# Designing a nanobody against a phage tail sheath protein

The target is a bacterial protein of the phage tail sheath family.

Target sequence: MRSGIDPSPSKSFMPMPPVEFVDTEQFLTFLKRAIDEDTQWVVFEPNNEVLWERVKDKIHSFLRAQWRASHLKGLTEDEAFTIVCDRSSMTQDDILNGRLICEIGVAPVRPAEFVIFRLLQNTADAQV

Starting nanobody, numbered sequentially like the target: QVQLVESGGGLVRPGGSLRLSCAASGSTSRIFMMGWYRQAPGKQRELVARIVIDGSTAYADSVKGRFTISRDNAKNAVYLQMNSLKPEDTAVYYCNAIVFGPYGKNYWGQGTQVTVSS

Predicted complex (target, then binder):
């Protein structure tokens, strides 16, 4: 159990290797957590194109910083990450029911070349 | 650059089945996700089903349980199995691919007509 390695509130086995060499799962967990936390404000917003652009901008800025810090591989941003948050990621039913969905792809430096995760947030529309 | 060619459309009676195919060519290793959209006369194009490269799928509520999207990586193809077809499924069906890039880049097929009628 990887979660059982660190027994403190943080974890019992604080890994000592450089953070870039821990493992891809820990990095992806960090990415997902950061993105989830930084997008909690969408709960107060209507689920529309204006919101989707704001969410994409927020996530884009974060992932670009990760790429510039060499946590994602690729000579250009095109190779490092993808963010889709529009009618390609959401059905009309998702939109009407206040489900905001982003499909996010990243290319971590190690060991996976290409990993996908999905952000799901409820918008104000979900309270109906 | 990705090119998409759809096939498998046609006329079918209510309750029947069709299988749509979409062959992708070009830079297919950069495809992030693929999907099927439909557009009925006088209506906006709508997402029917999509599949991400990790295999994750999603469906419009109106087709859940009746339609299945699938992918054959060896053939660079995506399929839409349509069962229990209804007249309201009548539309032009379009294949879509989104290529890896910060906001993705969309590619579309020419469309294939599906008509469900007695």
């Amino acid at each position: 159990m990887r979660s059982g390695i660190d027994p403190s509130p943080s974890k019992s086995f604080m890994p000592m290797p450089p953070v870039e060499f821990v493992d891809t799962e820990q990095f992806l967990t960090f990415l997902k957590r950061a993105i989830d936390e930084d997008t909690q404000w969408v709960v107060f917003e209507p689920n529309n194109e204006v919101l989707w652009e704001r969410v994409k901008d927020k996530i884009h800025s974060f992932l670009r910083a990760q790429w510039r810090a060499s946590h994602l591989k690729g000579l250009t941003e095109d190779e490092a990450f993808t963010i889709v948050c529009d009618r390609s990621s959401m059905t009309q039913d998702d939109i009407l029911n206040g489900r905001l969905i982003c499909e996010i792809g990243v290319a971590p430096v190690r060991p996976a070349e290409f990993v996908i995760f999905r952000l799901l947030q409820n918008t104000a529309d979900a309270q109906v | 650059q990705v090119q998409l060619v759809e096939s498998g459309g046609g006329l079918v009676r209510p309750g029947g089945s069709l299988r749509l195919s979409c062959a992708a060519s070009g830079s297919t290793s950069r495809i992030f996700m693929m999907g099927w959209y439909r557009q009925a006369p006088g209506k906006q194009r709508e997402l029917v089903a999509r599949i991400v490269i990790d295999g994750s799928t999603a469906y419009a509520d109106s087709v859940k349980g009746r339609f299945t999207i699938s992918r054959d990586n060896a053939k660079n193809a995506v399929y839409l199995q349509m069962n229990s077809l209804k007249p309201e499924d009548t539309a032009v069906y379009y294949c879509n691919a989104i290529v890896f890039g910060p906001y993705g880049k969309n590619y579309w097929g020419q469309g294939t007509q599906v008509t469900v009628s007695s």

All structures and binding effects described here are predicted by computation, and none has been measured.

## CDR3 and the neighbouring loops

The first step combines Asp54→Leu in the binder's CDR2 with Phe100→Trp in CDR3. Asp54 rests on target Ile116, and Phe100 on target Phe81, Thr82, Gly105 and Phe114. The pair scores below the starting design and is dropped. Leu54 still meets Ile116 and Trp100 additionally reaches target Val106, but binder Ile53 loses Ile116. Either substitution could be responsible.

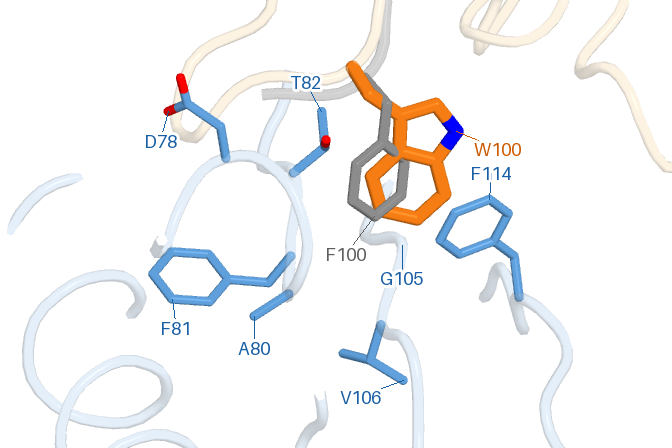
Phe100→Trp near target Phe81, Thr82 and Phe114, with the old side chain gray, the new one orange and target residues blue. The close-ups each come from a single predicted structure, whose polar contacts are dashed; the description keeps to bonds found in a majority of the models.

Next come Gly101→Ala and Asn106→Thr in CDR3. The backbone of Gly101 hydrogen-bonds to target Thr82, while Asn106 only grazes target Ser88. This variant is predicted to bind more tightly and becomes the best design so far. Ala101 keeps the bond, and Thr106 makes no lasting contact. Alanine may stiffen the loop, although the contacts do not explain the gain or say which change supplies it.

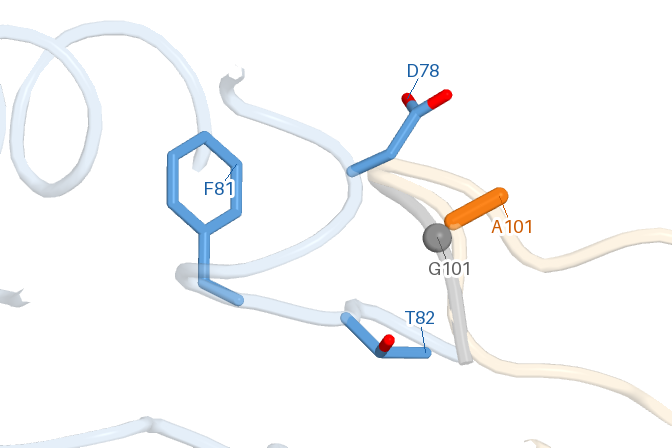
Gly101→Ala beside target Asp78, Phe81 and Thr82.

The third step pairs Arg30→Asp in CDR1 with Ile98→Val in CDR3. Arg30 hydrogen-bonds to the backbone of target Asp78, and Ile98 lies against target Val84. The result scores below the best design so far and is discarded. Asp30 loses the bond, and the shorter Val98 hardly reaches Val84. Looser packing may contribute, as may a negative charge near an acidic helix.

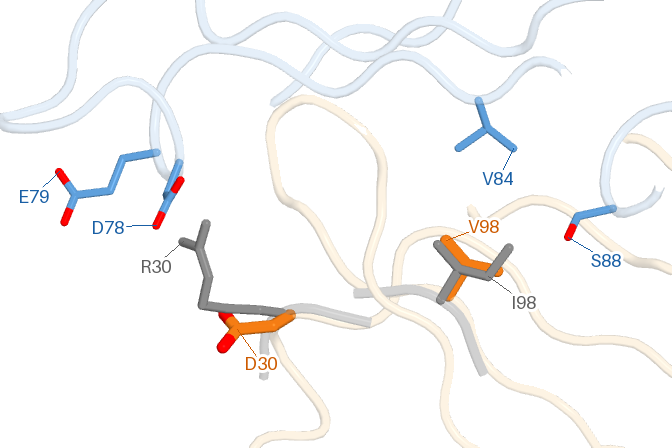
Arg30→Asp and Ile98→Val with target Asp78, Glu79, Val84 and Ser88.

## CDR1 against the target's strands

Phe32→His in CDR1 is tried with Gly104→Ser in CDR3. Phe32 covers target Thr82, Val84, Glu103, Ile104, Gly105 and Ile116, while Gly104 brushes target Thr82 and Ile83. The variant scores far below the best design so far and is rejected. No reliable binding arrangement emerges. Histidine may be too polar for this patch, or serine may crowd the strand.

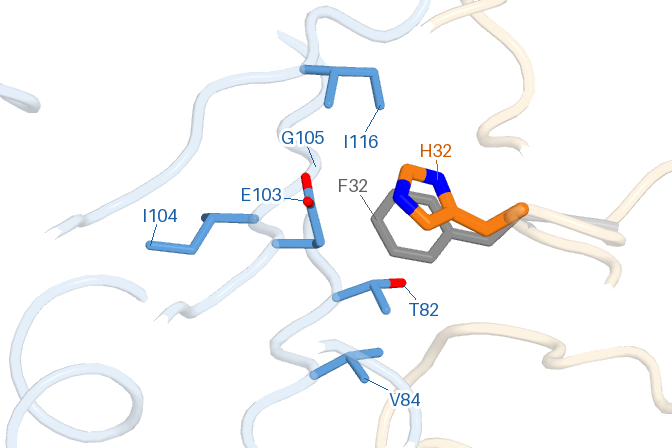
Phe32→His, laid onto the earlier pose, among target Thr82, Val84 and Ile116.

Phe32→Tyr then changes only the binder ring that covers that patch. Predicted binding is much weaker, so phenylalanine stays. The complex again cannot be modelled with confidence. Tyrosine adds just a hydroxyl, which suggests that the site has no room or hydrogen-bond partner for it.

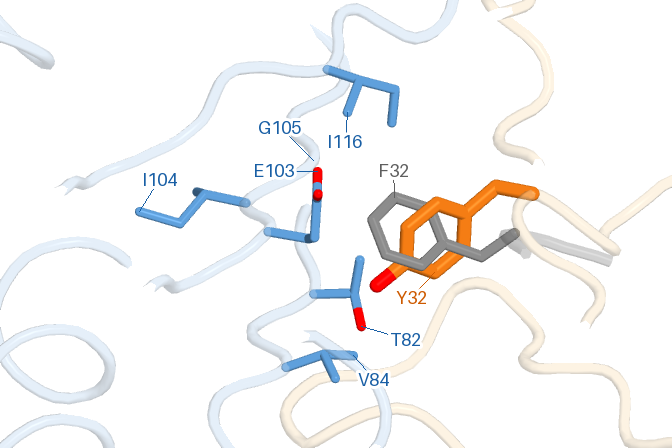
Phe32→Tyr with target Thr82, Val84, Gly105 and Ile116.

## The tip of CDR3 and the charged face of CDR2

Pro102→Ala alters a CDR3 residue that touches target Glu77, Asp78 and Phe81 and forms a backbone hydrogen bond with target Ile83. It scores above the best design so far and is carried forward. Ala102 keeps that bond and gains others to Asp78 and the Phe81 backbone, while binder Ala101 settles against Asp78. Proline lacks a backbone NH, so replacing it probably lets the loop pair more fully with the target.

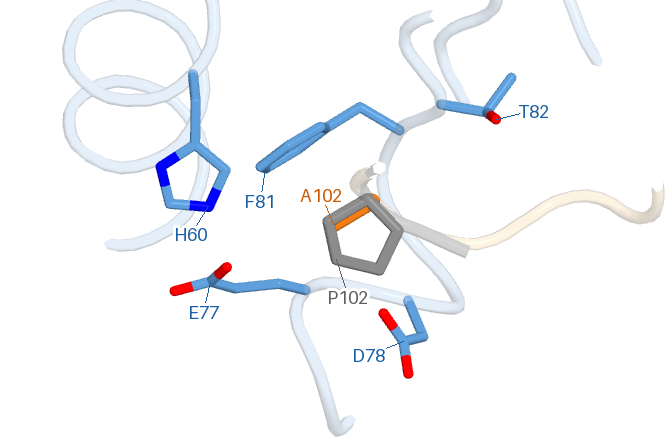
Pro102→Ala near target Glu77, Asp78, Phe81 and Thr82.

The following step joins Arg30→Lys, Arg50→Asn and Ile98→Gln. Binder Arg30 bonds to target Asp78, and Ile98 contacts target Val84. Arg50, in CDR2, forms a salt bridge with target Glu103 but sits near the like charge of target Arg118. The trio is predicted to bind far more weakly and is abandoned. There is no dependable model to inspect, but asparagine may be too short to reach Glu103, and glutamine too polar for Val84.

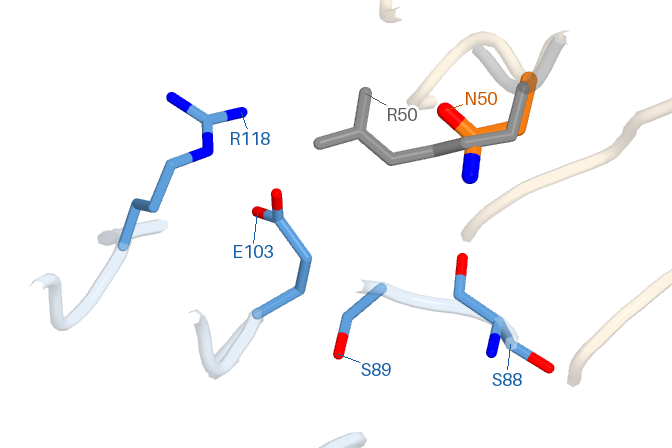
Arg50→Asn, laid onto the earlier pose, with target Ser89, Glu103 and Arg118.

Arg50→Lys alone changes the binder's side of the Glu103 salt bridge. It scores level with the best design so far, and arginine is retained. Lys50 preserves the bridge and adds a bond to the backbone of target Ser89, but remains near Arg118. The two long, positive side chains appear interchangeable here.

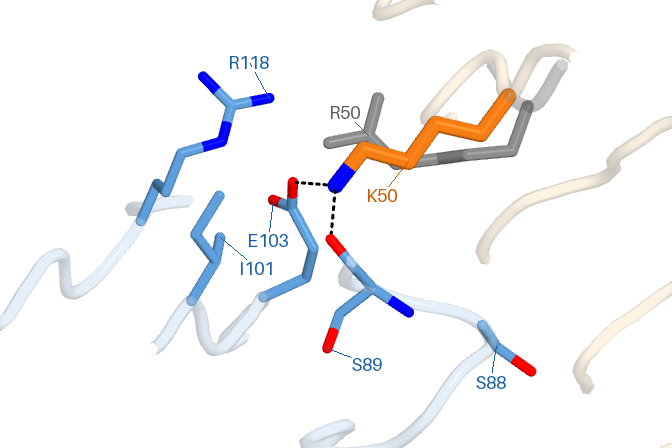
Arg50→Lys with target Ser89, Glu103 and Arg118.

Met34→Thr in CDR1 and Ser56→Thr in CDR2 now accompany Phe100→Trp. Met34 has no stable target contact, and Ser56 hydrogen-bonds to target Arg118. Phe100 lies against target Ala80, Phe81, Thr82, Gly105, Val106 and Phe114. The combination is predicted to bind more tightly, and all three substitutions are kept.

Thr34 stays clear of the target, and Thr56 only skims Arg118. Trp100 retains most of the packing and hydrogen-bonds to the target backbone at Asp78, Glu79 and Phe81. Binder Gly104 also gains a backbone bond with target Ile83. Tryptophan may suit the remodelled loop, but it was also in the lower-scoring first step and is never tested alone, so the credit is uncertain.

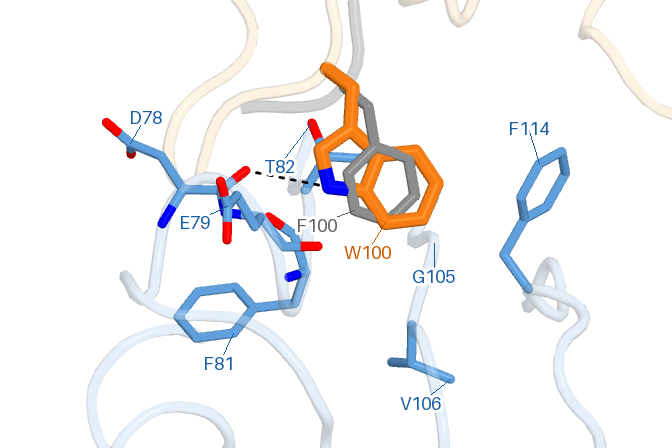
Phe100→Trp with target Asp78, Glu79, Phe81 and Phe114.

## CDR3 along the strand and helices

Gly104→Ile adds a branched side chain where the binder's backbone pairs with target Ile83. The variant scores far below the best design so far and is set aside. It yields no trustworthy pose. Glycine probably permits a close approach or a backbone bend that isoleucine cannot match.

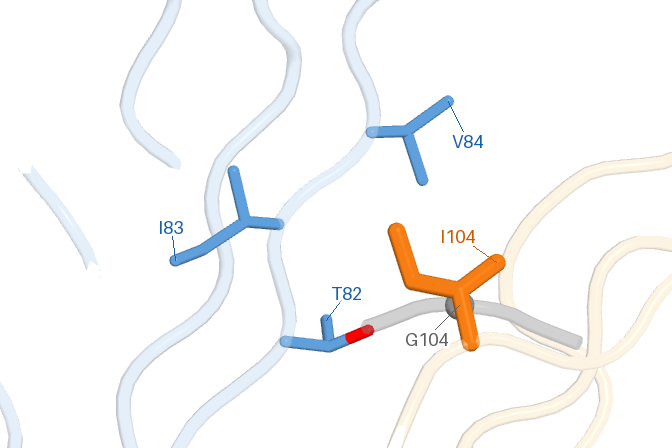
Gly104→Ile, laid onto the earlier pose, beside target Thr82, Ile83 and Val84.

Tyr59→Phe in CDR2 is combined with Ala102→Val and Gly104→Gln. Tyr59 lightly touches target Thr91, Ala102 bonds to target Asp78, Phe81 and Ile83, and Gly104 also bonds to Ile83. Predicted binding is much weaker, and none is kept. Phe59 changes little, Val102 reaches target His60, and Gln104 bonds to target Asp86. However, the loop's backbone bonds to Phe81 and Ile83 vanish, as do Trp100's bonds to Glu79 and Phe81. The bulkier residues seem to push CDR3 off the strand.

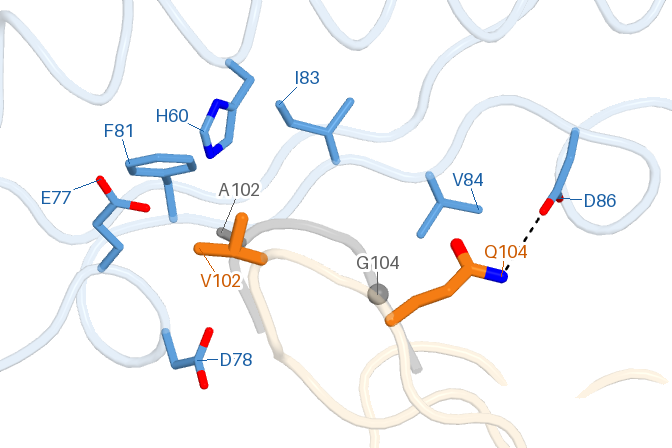
Ala102→Val and Gly104→Gln with target His60, Phe81, Ile83 and Asp86.

Tyr59→Gly with Gly104→Pro revisits the binder's light contact with Thr91 and its backbone bond with Ile83. This pair falls far below the best design so far and is dropped. The binder cannot be placed reliably. Proline restricts the backbone and removes its NH, a plausible cause, though losing the tyrosine may also matter.

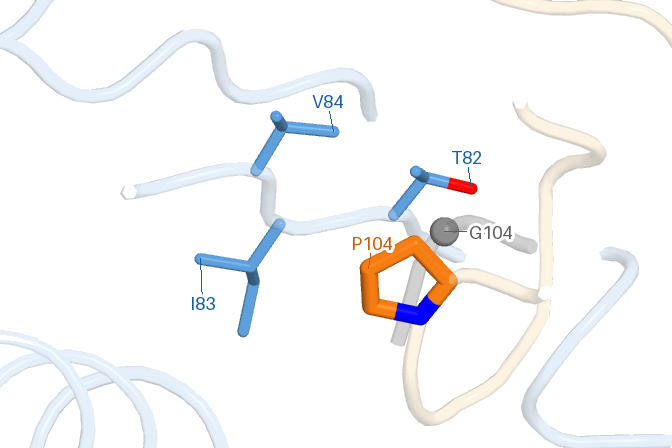
Gly104→Pro near target Thr82, Ile83 and Val84.

Tyr103→Arg replaces a CDR3 ring that lies on target Lys56 and His60 and hydrogen-bonds to target Asp57. Predicted binding is essentially unchanged, so tyrosine remains. Arg103 forms salt bridges with target Glu53 and Asp57 but brings positive charge close to Lys56. Attraction and repulsion may cancel on this helix.

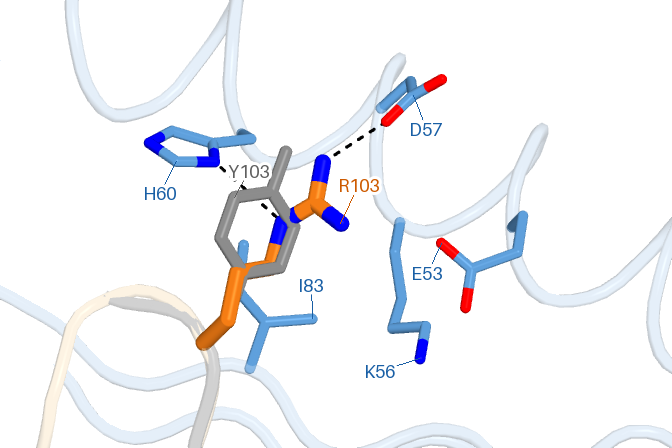
Tyr103→Arg with target Glu53, Lys56, Asp57 and His60.

## CDR1 and CDR2 around target Glu103

Phe32→Leu is paired with Val52→Arg in CDR2. Phe32 spans the target's strands from Thr82 to Ile116, and Val52 rests on target Glu103. The design scores far below the best so far and is rejected. Leu32 retains only Thr82. Arg52 forms a salt bridge with Glu103 but approaches target Arg118, and binder Ile53 and Asp54 both lose Ile116. The lost packing probably outweighs the new bridge.

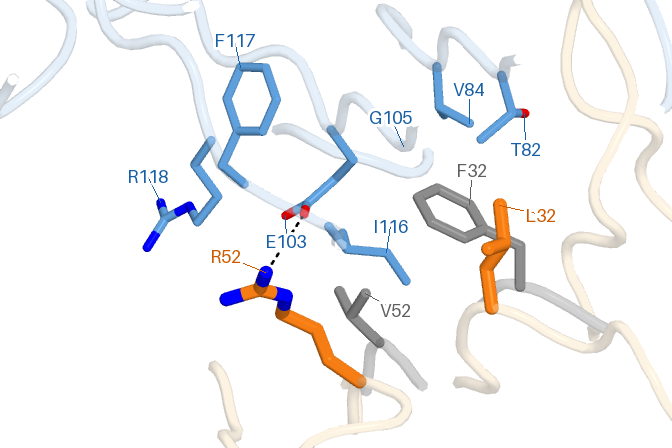
Phe32→Leu and Val52→Arg with target Thr82, Glu103, Ile116 and Arg118.

Val52→Thr puts a polar group of similar shape at the binder's contact with Glu103. The two designs score about the same, and valine stays. Thr52 just grazes Glu103 and Ile116, which suggests that either small side chain fits.

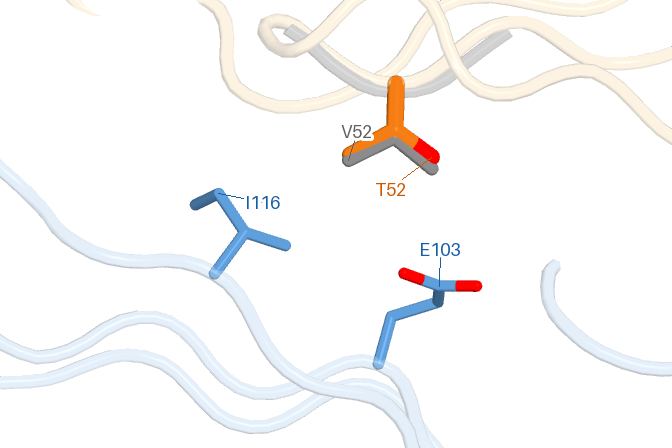
Val52→Thr beside target Glu103 and Ile116.

Val52→Glu and Gly104→Phe change the binder residues that meet target Glu103 and Ile83, respectively. The pair is predicted to bind far more weakly and is discarded. No convincing complex results. Glu52 could repel Glu103, but every variant lacking the binder's Gly104 fares poorly, so that substitution may be enough.

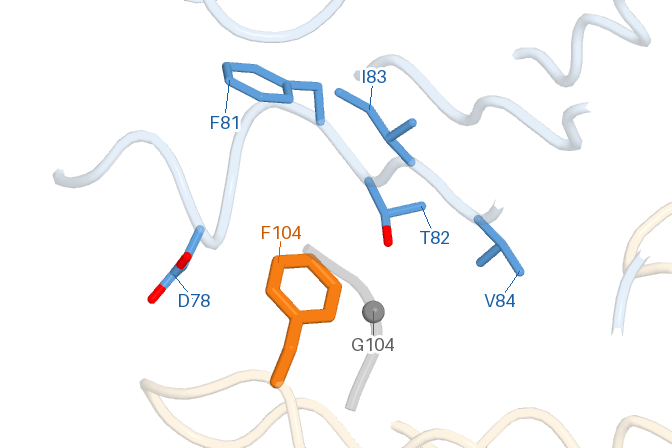
Gly104→Phe, laid onto the earlier pose, near target Phe81, Thr82 and Ile83.

Arg30→Lys with Arg50→Tyr changes the binder residues that bond to target Asp78 and bridge to target Glu103. The variant scores on a par with the best design so far and is not adopted. Lys30 loses its contact, while Tyr50 hydrogen-bonds to target Glu103, Arg118 and the Ser89 backbone. A neutral side chain with enough reach can apparently replace the salt bridge, perhaps because it avoids repelling Arg118.

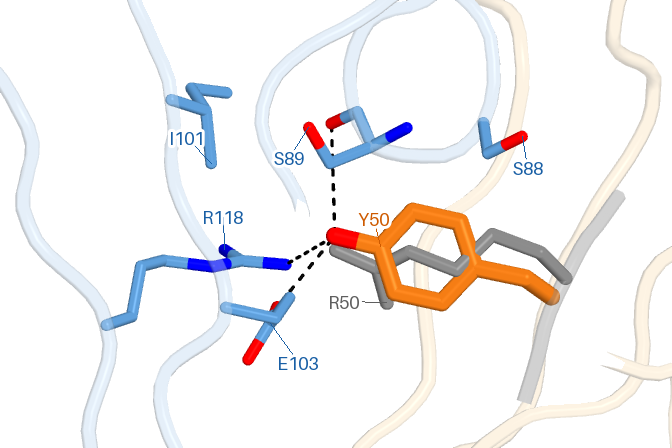
Arg50→Tyr with target Ser89, Glu103 and Arg118.

## What the target wants from a binder

The best design overall carries Met34→Thr, Ser56→Thr, Phe100→Trp, Gly101→Ala, Pro102→Ala and Asn106→Thr. It scores far above the start, with a confidently modelled interface.

Final sequence: QVQLVESGGGLVRPGGSLRLSCAASGSTSRIFMTGWYRQAPGKQRELVARIVIDGTTAYADSVKGRFTISRDNAKNAVYLQMNSLKPEDTAVYYCNAIVWAAYGKTYWGQGTQVTVSS

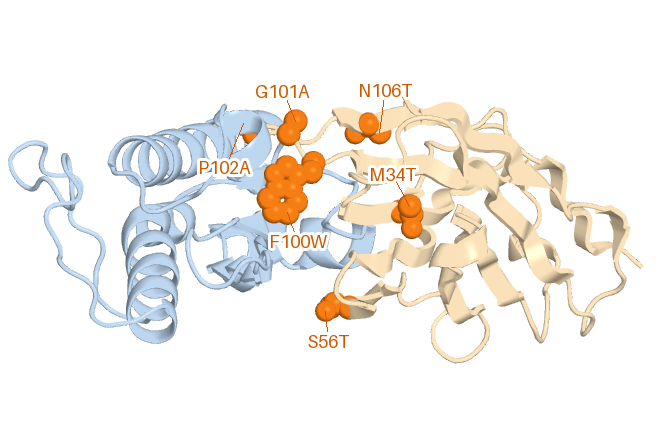
The final complex, with the target pale blue, the binder pale orange and the side chains that differ from the start as orange spheres.

The predictions favor a CDR3 that lies close along target Phe81 to Ile83 and bonds to the backbone there. This goes with alanine at binder positions 101 and 102, glycine at 104, and a large aromatic residue at 100 against target Phe81 and Phe114. They also favor phenylalanine at binder position 32 and, less certainly, isoleucine at 98, both packing on target Val84.

The charged margins appear more tolerant. Binder position 50 accepts arginine, lysine or tyrosine facing target Glu103, position 52 takes valine or threonine, and position 103 takes tyrosine or arginine. The predictions argue against proline at 102, any side chain at 104, a polar or smaller replacement for Phe32, and new salt bridges that come at the cost of packing.